The target was a four helix bundle protein from Hymenobacter: MANGGAKADNPVVRLSFELALAVLAYVEELEAGRRYVVARQLLRCGTSVGANVREAQHAESRADFVHKCKIAAKEAEETDYWLQLYQHAPAYPTPPAPLTETLLSVRRLLARIIISSKANAA

The starting binder was an antibody Fv: VH: QVQLVQSGAEVKKPGASVKVSCKASGYTFTNYYMNWMRQAPGQGLEWMGWINPYVGFKTYADKFQGRVTFTLDTSISTAYMELSRLRSDDTAVYYCARLVPLKDTRYADKWGQGTLVTVSS VL: DVVMTQSPLSLPVTLGQPASISCRSSQSLLDDFGEISLHWYLQKPGQSPQLLIYLASNRAWGVPDRFSGSGSGTDFTLKISRVEAEDVGVYYCMQSSLFSITFGQGTKLEIK

Predicted structure:
Amino acid sequence: MANGGAKADNPVVRLSFELALAVLAYVEELEAGRRYVVARQLLRCGTSVGANVREAQHAESRADFVHKCKIAAKEAEETDYWLQLYQHAPAYPTPPAPLTETLLSVRRLLARIIISSKANAA
Amino acid sequence: QVQLVQSGAEVKKPGASVKVSCKASGYTFTNYYMNWMRQAPGQGLEWMGWINPYVGFKTYADKFQGRVTFTLDTSISTAYMELSRLRSDDTAVYYCARLVPLKDTRYADKWGQGTLVTVSS
Amino acid sequence: DVVMTQSPLSLPVTLGQPASISCRSSQSLLDDFGEISLHWYLQKPGQSPQLLIYLASNRAWGVPDRFSGSGSGTDFTLKISRVEAEDVGVYYCMQSSLFSITFGQGTKLEIK
Repeated sequence: MANGGAKADNPVVRLSFELALAVLAYVEELEAGRRYVVARQLLRCGTSVGANVREAQHAESRADFVHKCKIAAKEAEETDYWLQLYQHAPAYPTPPAPLTETLLSVRRLLARIIISSKANAA
Repeated sequence: QVQLVQSGAEVKKPGASVKVSCKASGYTFTNYYMNWMRQAPGQGLEWMGWINPYVGFKTYADKFQGRVTFTLDTSISTAYMELSRLRSDDTAVYYCARLVPLKDTRYADKWGQGTLVTVSS
Repeated sequence: DVVMTQSPLSLPVTLGQPASISCRSSQSLLDDFGEISLHWYLQKPGQSPQLLIYLASNRAWGVPDRFSGSGSGTDFTLKISRVEAEDVGVYYCMQSSLFSITFGQGTKLEIK
């Protein structure tokens, strides 16, 4: 199992991967309801979080690392916007807590990483 | 009414495996994590890990990594914990618990009744 | 890993008297966002643990108001204002993070 709690993975990498899996599962629910355009939008932003986190692990400098984390953070904010819309749209499946709470934790963790990286660069 | 009902007590020999089931009812199974813990006789609580039943993503405590496996059957709202290569110090009551995800924390708000696993030669 | 240390480990109390249980963590449980990841459980004799307090100070549903939790940072306290017979059992503090859970050793509360 590639995601079985190995010590080598750092928290934001592990959590953003769990988020990506939850986005995939929710996109399948949207597609079952024939909401293909919405599903495609969510899939892109929701999985881009982890993709950018993974890319940041290979950053060429601290500034590059911060930049890639900021991109991941922006994708996480867009994902949050869409999920909040679905929570308030009566015809949409309600996003489950493992999706919304994982997203919240990813957003907070990225914010801490960005703040900490900028402070150390000063 | 939220219930977690675990499988019955087991007696095992060293080197064997045990699989404990935890059947959930009264709530949406995929909306909460499923937590696994154990308690050796006369001892405190020890965390084994959890599983996200919406996606099957697992987190194992370091001590049990390589010996424990969490699985699910979402069609019957049931979680499973399998512990392999049993030793006598694995004798314990094993608990499942529903784990509430809240931001960066998780807390167990409902517990199963426990499953005694006795490992003896 | 975060180490959770409870004191006392054994707590004999006279019925009707107050009780206080301390829990100390090896690192702060208060994060930059003001969240405290500390919870209290009671395991009555022969029973599964049950949630008493979550997020350091919030009583779980159905928990009597004689139970209160307080603390921040690394030092936390569970108080029982007036101990009753049904309060007998082992009390555990628990911390959780995004990837792990640790428990204190437990405090066995007994009636003298």

Binder residues are marked HC (heavy chain) or LC (light chain), and unmarked residues belong to the target. Numbering runs sequentially along each chain, without an antibody scheme. All structures and outcomes here were predicted by a model and, though plausible, have not been tested experimentally.

The site lay mainly on two helices. One offered hydrophobic surface at L15, L21 and A22 among the charges of R14, E18 and E29. The other ran from P98 past E101 and S105 to the basic pair R108 and R112.

Design 1 combined HC V55L, HC P101Y, LC E35Q and LC F99D. HC V55 had rested on L21 and A22, HC P101 on E101, and LC F99 on P11, R14 and L15, while LC E35 had no stable partner. Predicted binding was reduced. HC Y101 gained hydrogen bonds and LC D99 paired with R14, but the phenylalanine packing disappeared, as did the bonds from HC Y33 and HC N52 to E18. These losses probably outweighed the gains.

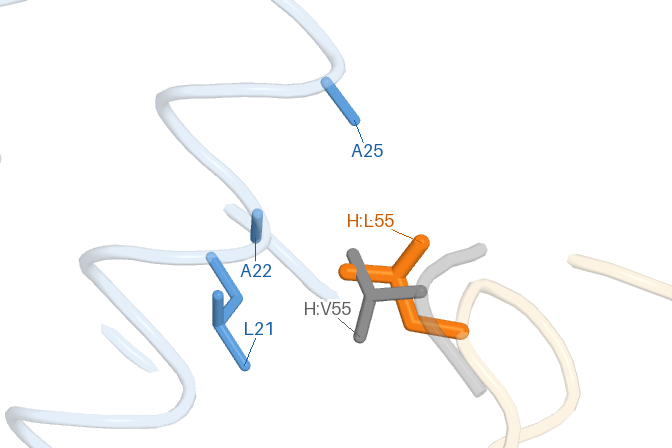
HC V55L beside L21, A22 and A25, with the old side chain gray, the new one orange and target residues blue. Dashes in these pictures mark polar contacts in a single prediction; the text follows the consensus of the predictions, so the two can differ.

Design 2 made HC K58P and HC K103S in the starting sequence. HC K58 had grazed N3, and the HC K103 backbone had hydrogen-bonded to E101 and S105. Predicted binding was essentially unchanged. The serine kept those bonds and added one to R108, and the proline backbone bonded to R14, apparently for little net benefit.

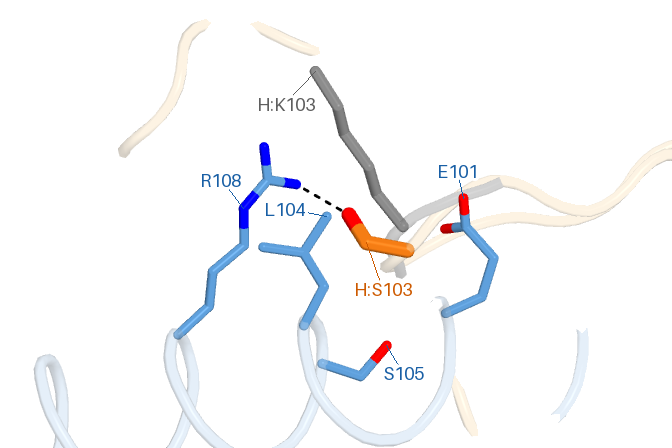
HC K103S with E101, L104, S105 and R108.

Design 3 paired HC Y32G, at a residue that only brushed P98, with LC F99E, at the ring lying across P11, R14 and L15. The pair was predicted to diminish binding. Glutamate retained only the P11 contact, suggesting that a carboxylate covered this largely nonpolar patch poorly, although the glycine may also have loosened its loop.

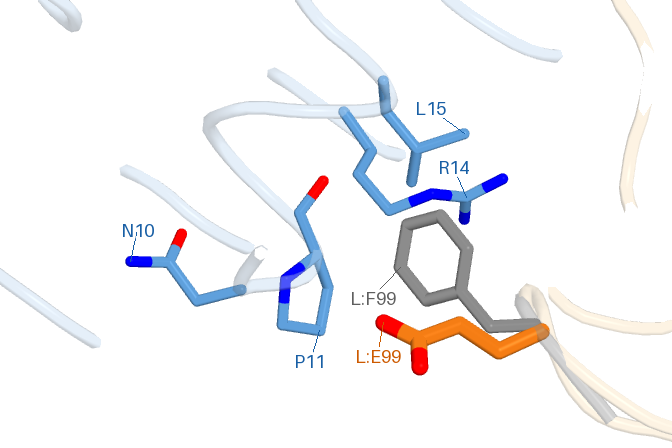
LC F99E with N10, P11, R14 and L15.

Design 4 carried HC Y54S alone. This CDR-H2 tyrosine had packed against A22, A25, Y26 and P96 and hydrogen-bonded to E29 and the Y26 backbone. Predicted binding was reduced. Serine scarcely reached A25, and new packing by HC Y33 and HC P101 did not compensate. Tyrosine probably served twice over, with a ring to fill the space between helices and a hydroxyl held out toward polar partners.

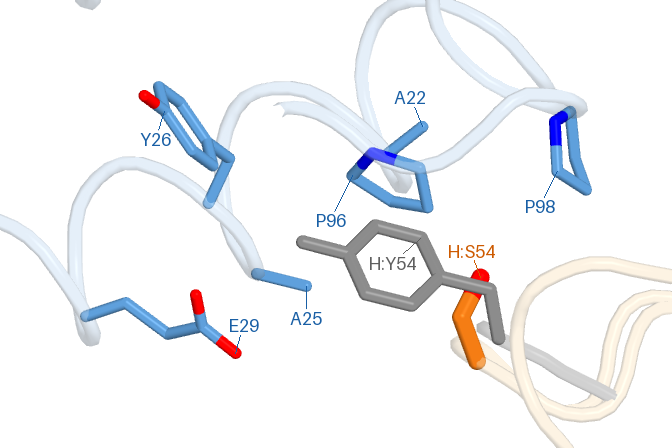
HC Y54S with A22, A25, Y26, E29, P96 and P98.

Design 5 introduced HC K103G in CDR-H3, where the lysine had engaged E101 and S105 through its backbone. Predicted binding improved, and this design replaced the start as the current lead. Both bonds persisted, so the contacts did not explain the gain. Glycine may have let the loop settle with less strain.

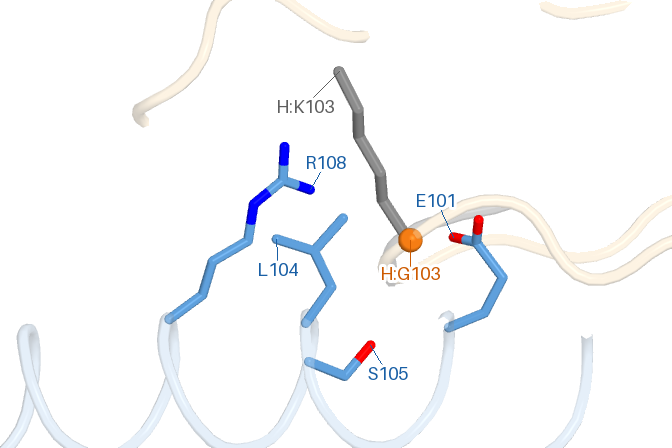
HC K103G with E101, L104, S105 and R108.

Design 6 added HC N52D, HC V55A, HC D104R and LC L98S. HC N52 had bonded to E18, and HC D104 to S105 and R112. HC V55 had covered L21 and A22, and LC L98 had touched L15 and S105. Predicted binding was greatly reduced, and the model could not place the antibody reliably. Like charges facing E18 and R112, together with smaller side chains at two hydrophobic contacts, were plausible but inseparable causes.

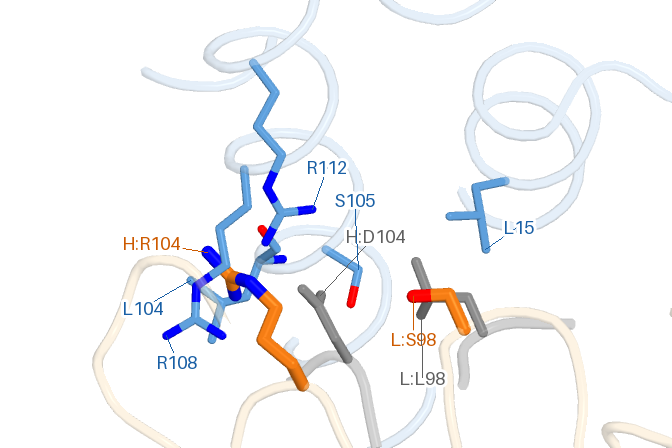
HC D104R and LC L98S, overlaid on the current lead's pose, with L15, S105, R108 and R112.

Design 7 tested HC G103Y at the glycine whose backbone held E101 and S105. This mutation was predicted to diminish binding sharply. The backbone bonds survived, leaving no lost contact to blame. A bulky, rigid ring may have been hard for the loop to accommodate.

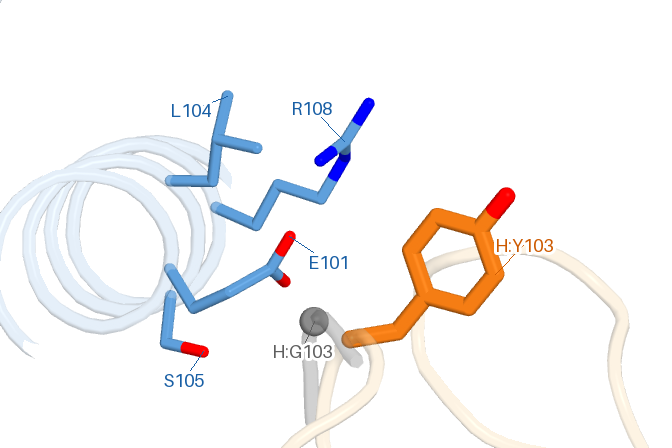
HC G103Y with E101, L104, S105 and R108.

Design 8 combined HC T105S with LC E35D. The threonine had no lasting target contact, whereas the glutamate formed a salt bridge to R108 in the current lead. Predicted binding stayed about the same, and neither mutation was kept. Aspartate preserved the bridge, suggesting that either acid could reach the arginine.

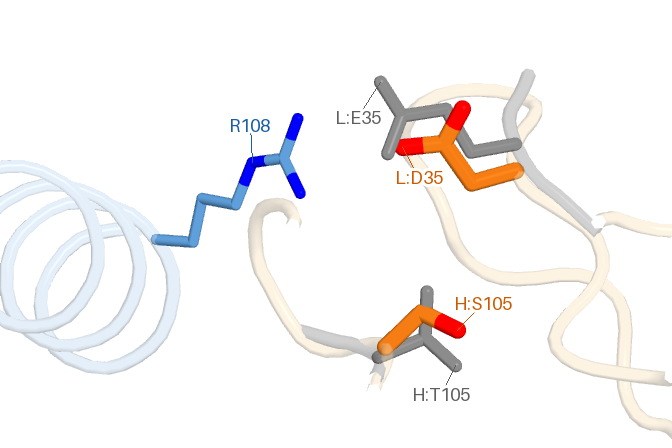
LC E35D and HC T105S, shown with R108.

Design 9 made LC F33L and LC L98F. The original phenylalanine had lain against R108, and the leucine against L15 and S105. The result was reduced predicted binding. LC L33 still met R108, and LC F98 reached P11, L15 and L109, but LC F99 lost L15. The new ring may have crowded its neighbor, or leucine may have matched the flat end of arginine less well.

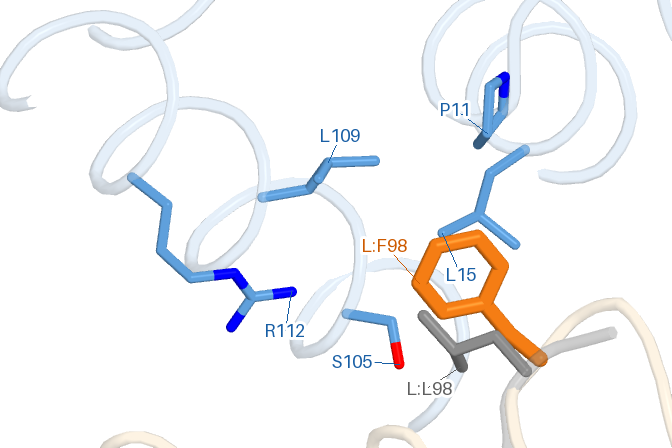
LC L98F with P11, L15, S105, L109 and R112.

Design 10 brought together HC Y33F, HC Y54R, HC G103L and LC F99I. HC Y33 had bonded to E18 and T102, HC Y54 to Y26 and E29, and HC G103 to E101 and S105, while LC F99 had covered the L15 patch. Predicted binding was severely reduced. No dependable pose emerged, but removing a bonding hydroxyl and two well-packed rings probably disturbed several anchors at once.

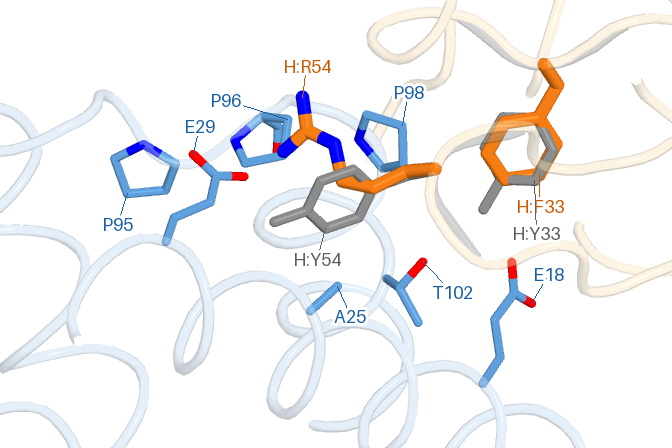
HC Y54R and HC Y33F, overlaid on the current lead's pose, with E18, A25, E29, P96, P98 and T102.

Design 11 joined HC P53S to LC E35D. The proline had made no consistent target contact, and the glutamate had paired with R108. Together they were predicted to boost binding greatly, and both entered the current lead. Neither position changed its contacts. Because LC E35D had made little difference in design 8, the serine was the likelier contributor, perhaps by relaxing the backbone between HC N52 and HC Y54, but it was never tested alone.

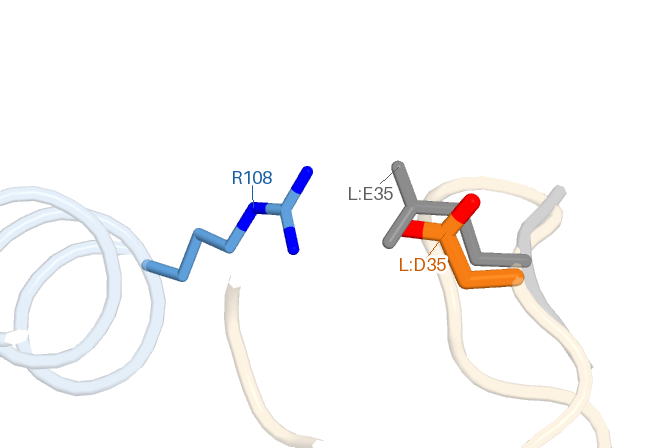
LC E35D with R108.

Design 12 comprised HC N31D, HC G103K, HC D104G and LC A56D. HC N31 had skimmed P96 through P98, HC G103 had bonded to E101 and S105, HC D104 had bonded to S105, and LC A56 had no regular partner. Predicted binding was reduced. The HC K103 backbone bonded to E101 and R108, and LC D31 paired with R108, but both bonds to S105 were gone. That loss may have loosened CDR-H3.

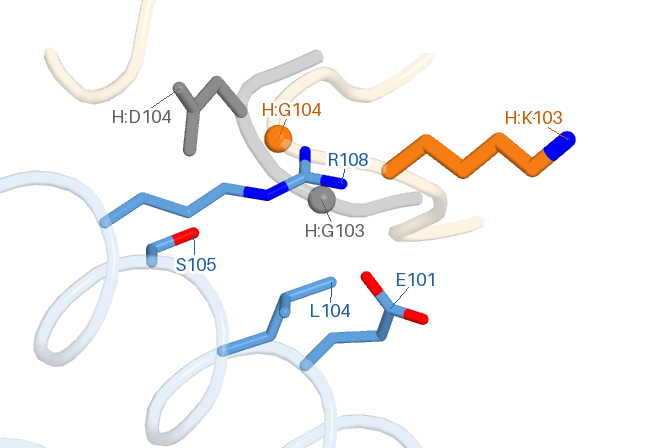
HC G103K and HC D104G with E101, L104, S105 and R108.

Design 13 contained HC Y54T, HC K58H, HC L102A and LC L98F. HC Y54 had spanned the surface from A22 to P98, the HC K58 backbone had bonded to R14, HC L102 had grazed E101, and LC L98 had met L15 and S105. A large reduction in predicted binding followed. Histidine kept the backbone bond and phenylalanine again reached L109, but threonine only brushed P96 and P98. The weaknesses suggested by designs 4 and 9 may have combined.

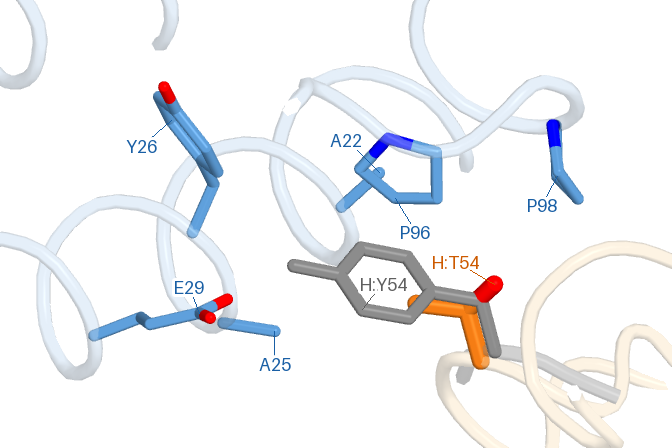
HC Y54T with A22, A25, Y26, E29, P96 and P98.

Design 14 coupled HC G56M, at a glycine without a stable target contact, with LC D35Y, at an acid paired with R108. These mutations were predicted to diminish binding. Neither new side chain engaged the target steadily, and LC L98 lost S105. The missing salt bridge was a likely cause, though replacing the glycine could also have strained CDR-H2.

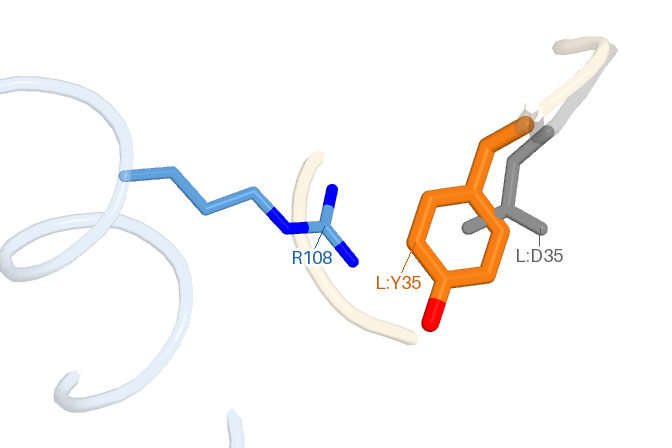
LC D35Y with R108.

Design 15 introduced HC L102K, HC G103K, HC R106K and LC A56G. HC L102 had lightly touched E101, the HC G103 backbone had held E101 and S105, and the other two had lacked persistent contacts. Predicted binding improved, and all four passed into the current lead. HC K103 kept only the E101 bond and LC L98 left S105, but HC D104 packed against S105, and both it and LC D31 formed salt bridges to R108. The mutations may jointly have repositioned these acids. Unlike design 12, this one restored the lysine while retaining HC D104.

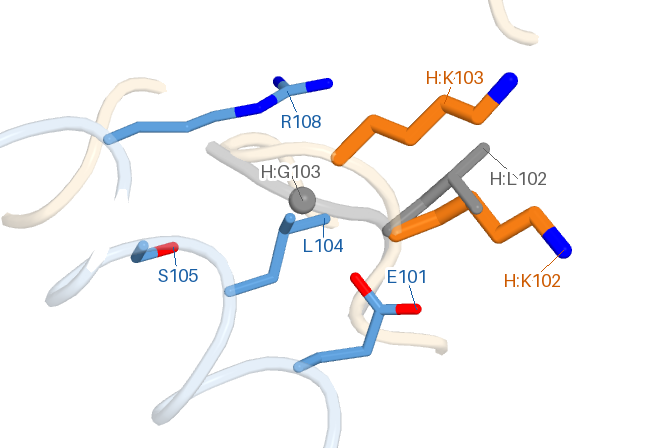
HC G103K and HC L102K with E101, L104, S105 and R108.

Design 15 was the best overall, with predicted binding greatly improved over the start. It carried HC P53S, HC L102K, HC R106K, LC E35D and LC A56G, with the original HC K103 back in place.

Its sequence was: VH: QVQLVQSGAEVKKPGASVKVSCKASGYTFTNYYMNWMRQAPGQGLEWMGWINSYVGFKTYADKFQGRVTFTLDTSISTAYMELSRLRSDDTAVYYCARLVPKKDTKYADKWGQGTLVTVSS VL: DVVMTQSPLSLPVTLGQPASISCRSSQSLLDDFGDISLHWYLQKPGQSPQLLIYLGSNRAWGVPDRFSGSGSGTDFTLKISRVEAEDVGVYYCMQSSLFSITFGQGTKLEIK

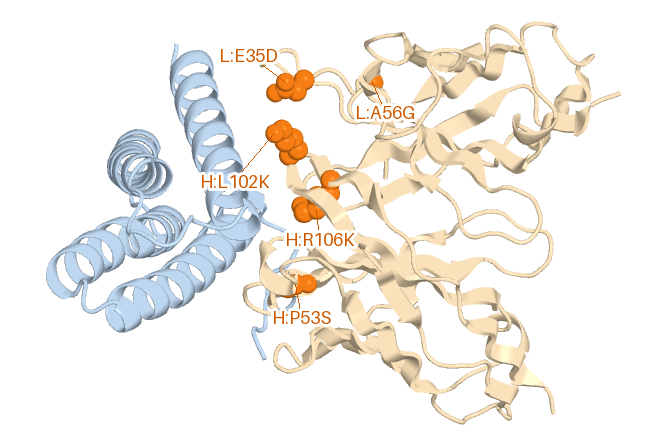
The final complex, with the target pale blue, the binder pale orange and side chains that differ from the start as orange spheres.

For this target, the predictions favored a tyrosine at HC 54 between the helices, hydrogen bonds to E18 from HC Y33 and HC N52, and hydrophobic cover of L21 by HC V55 and HC F57. The L15 patch suited leucine at LC 98 beside phenylalanine at LC 99. The basic end of the site favored acids at HC 104, LC 31 and LC 35, with LC F33 against R108. Loop positions also appeared to matter: serine at HC 53 accompanied a large predicted gain, and HC 103 worked mainly through its backbone, accepting glycine, serine or lysine according to context. The predictions disfavored tyrosine at HC 103, small residues at HC 54, and designs that put an acid at LC 99 or removed the acids facing R108 and R112.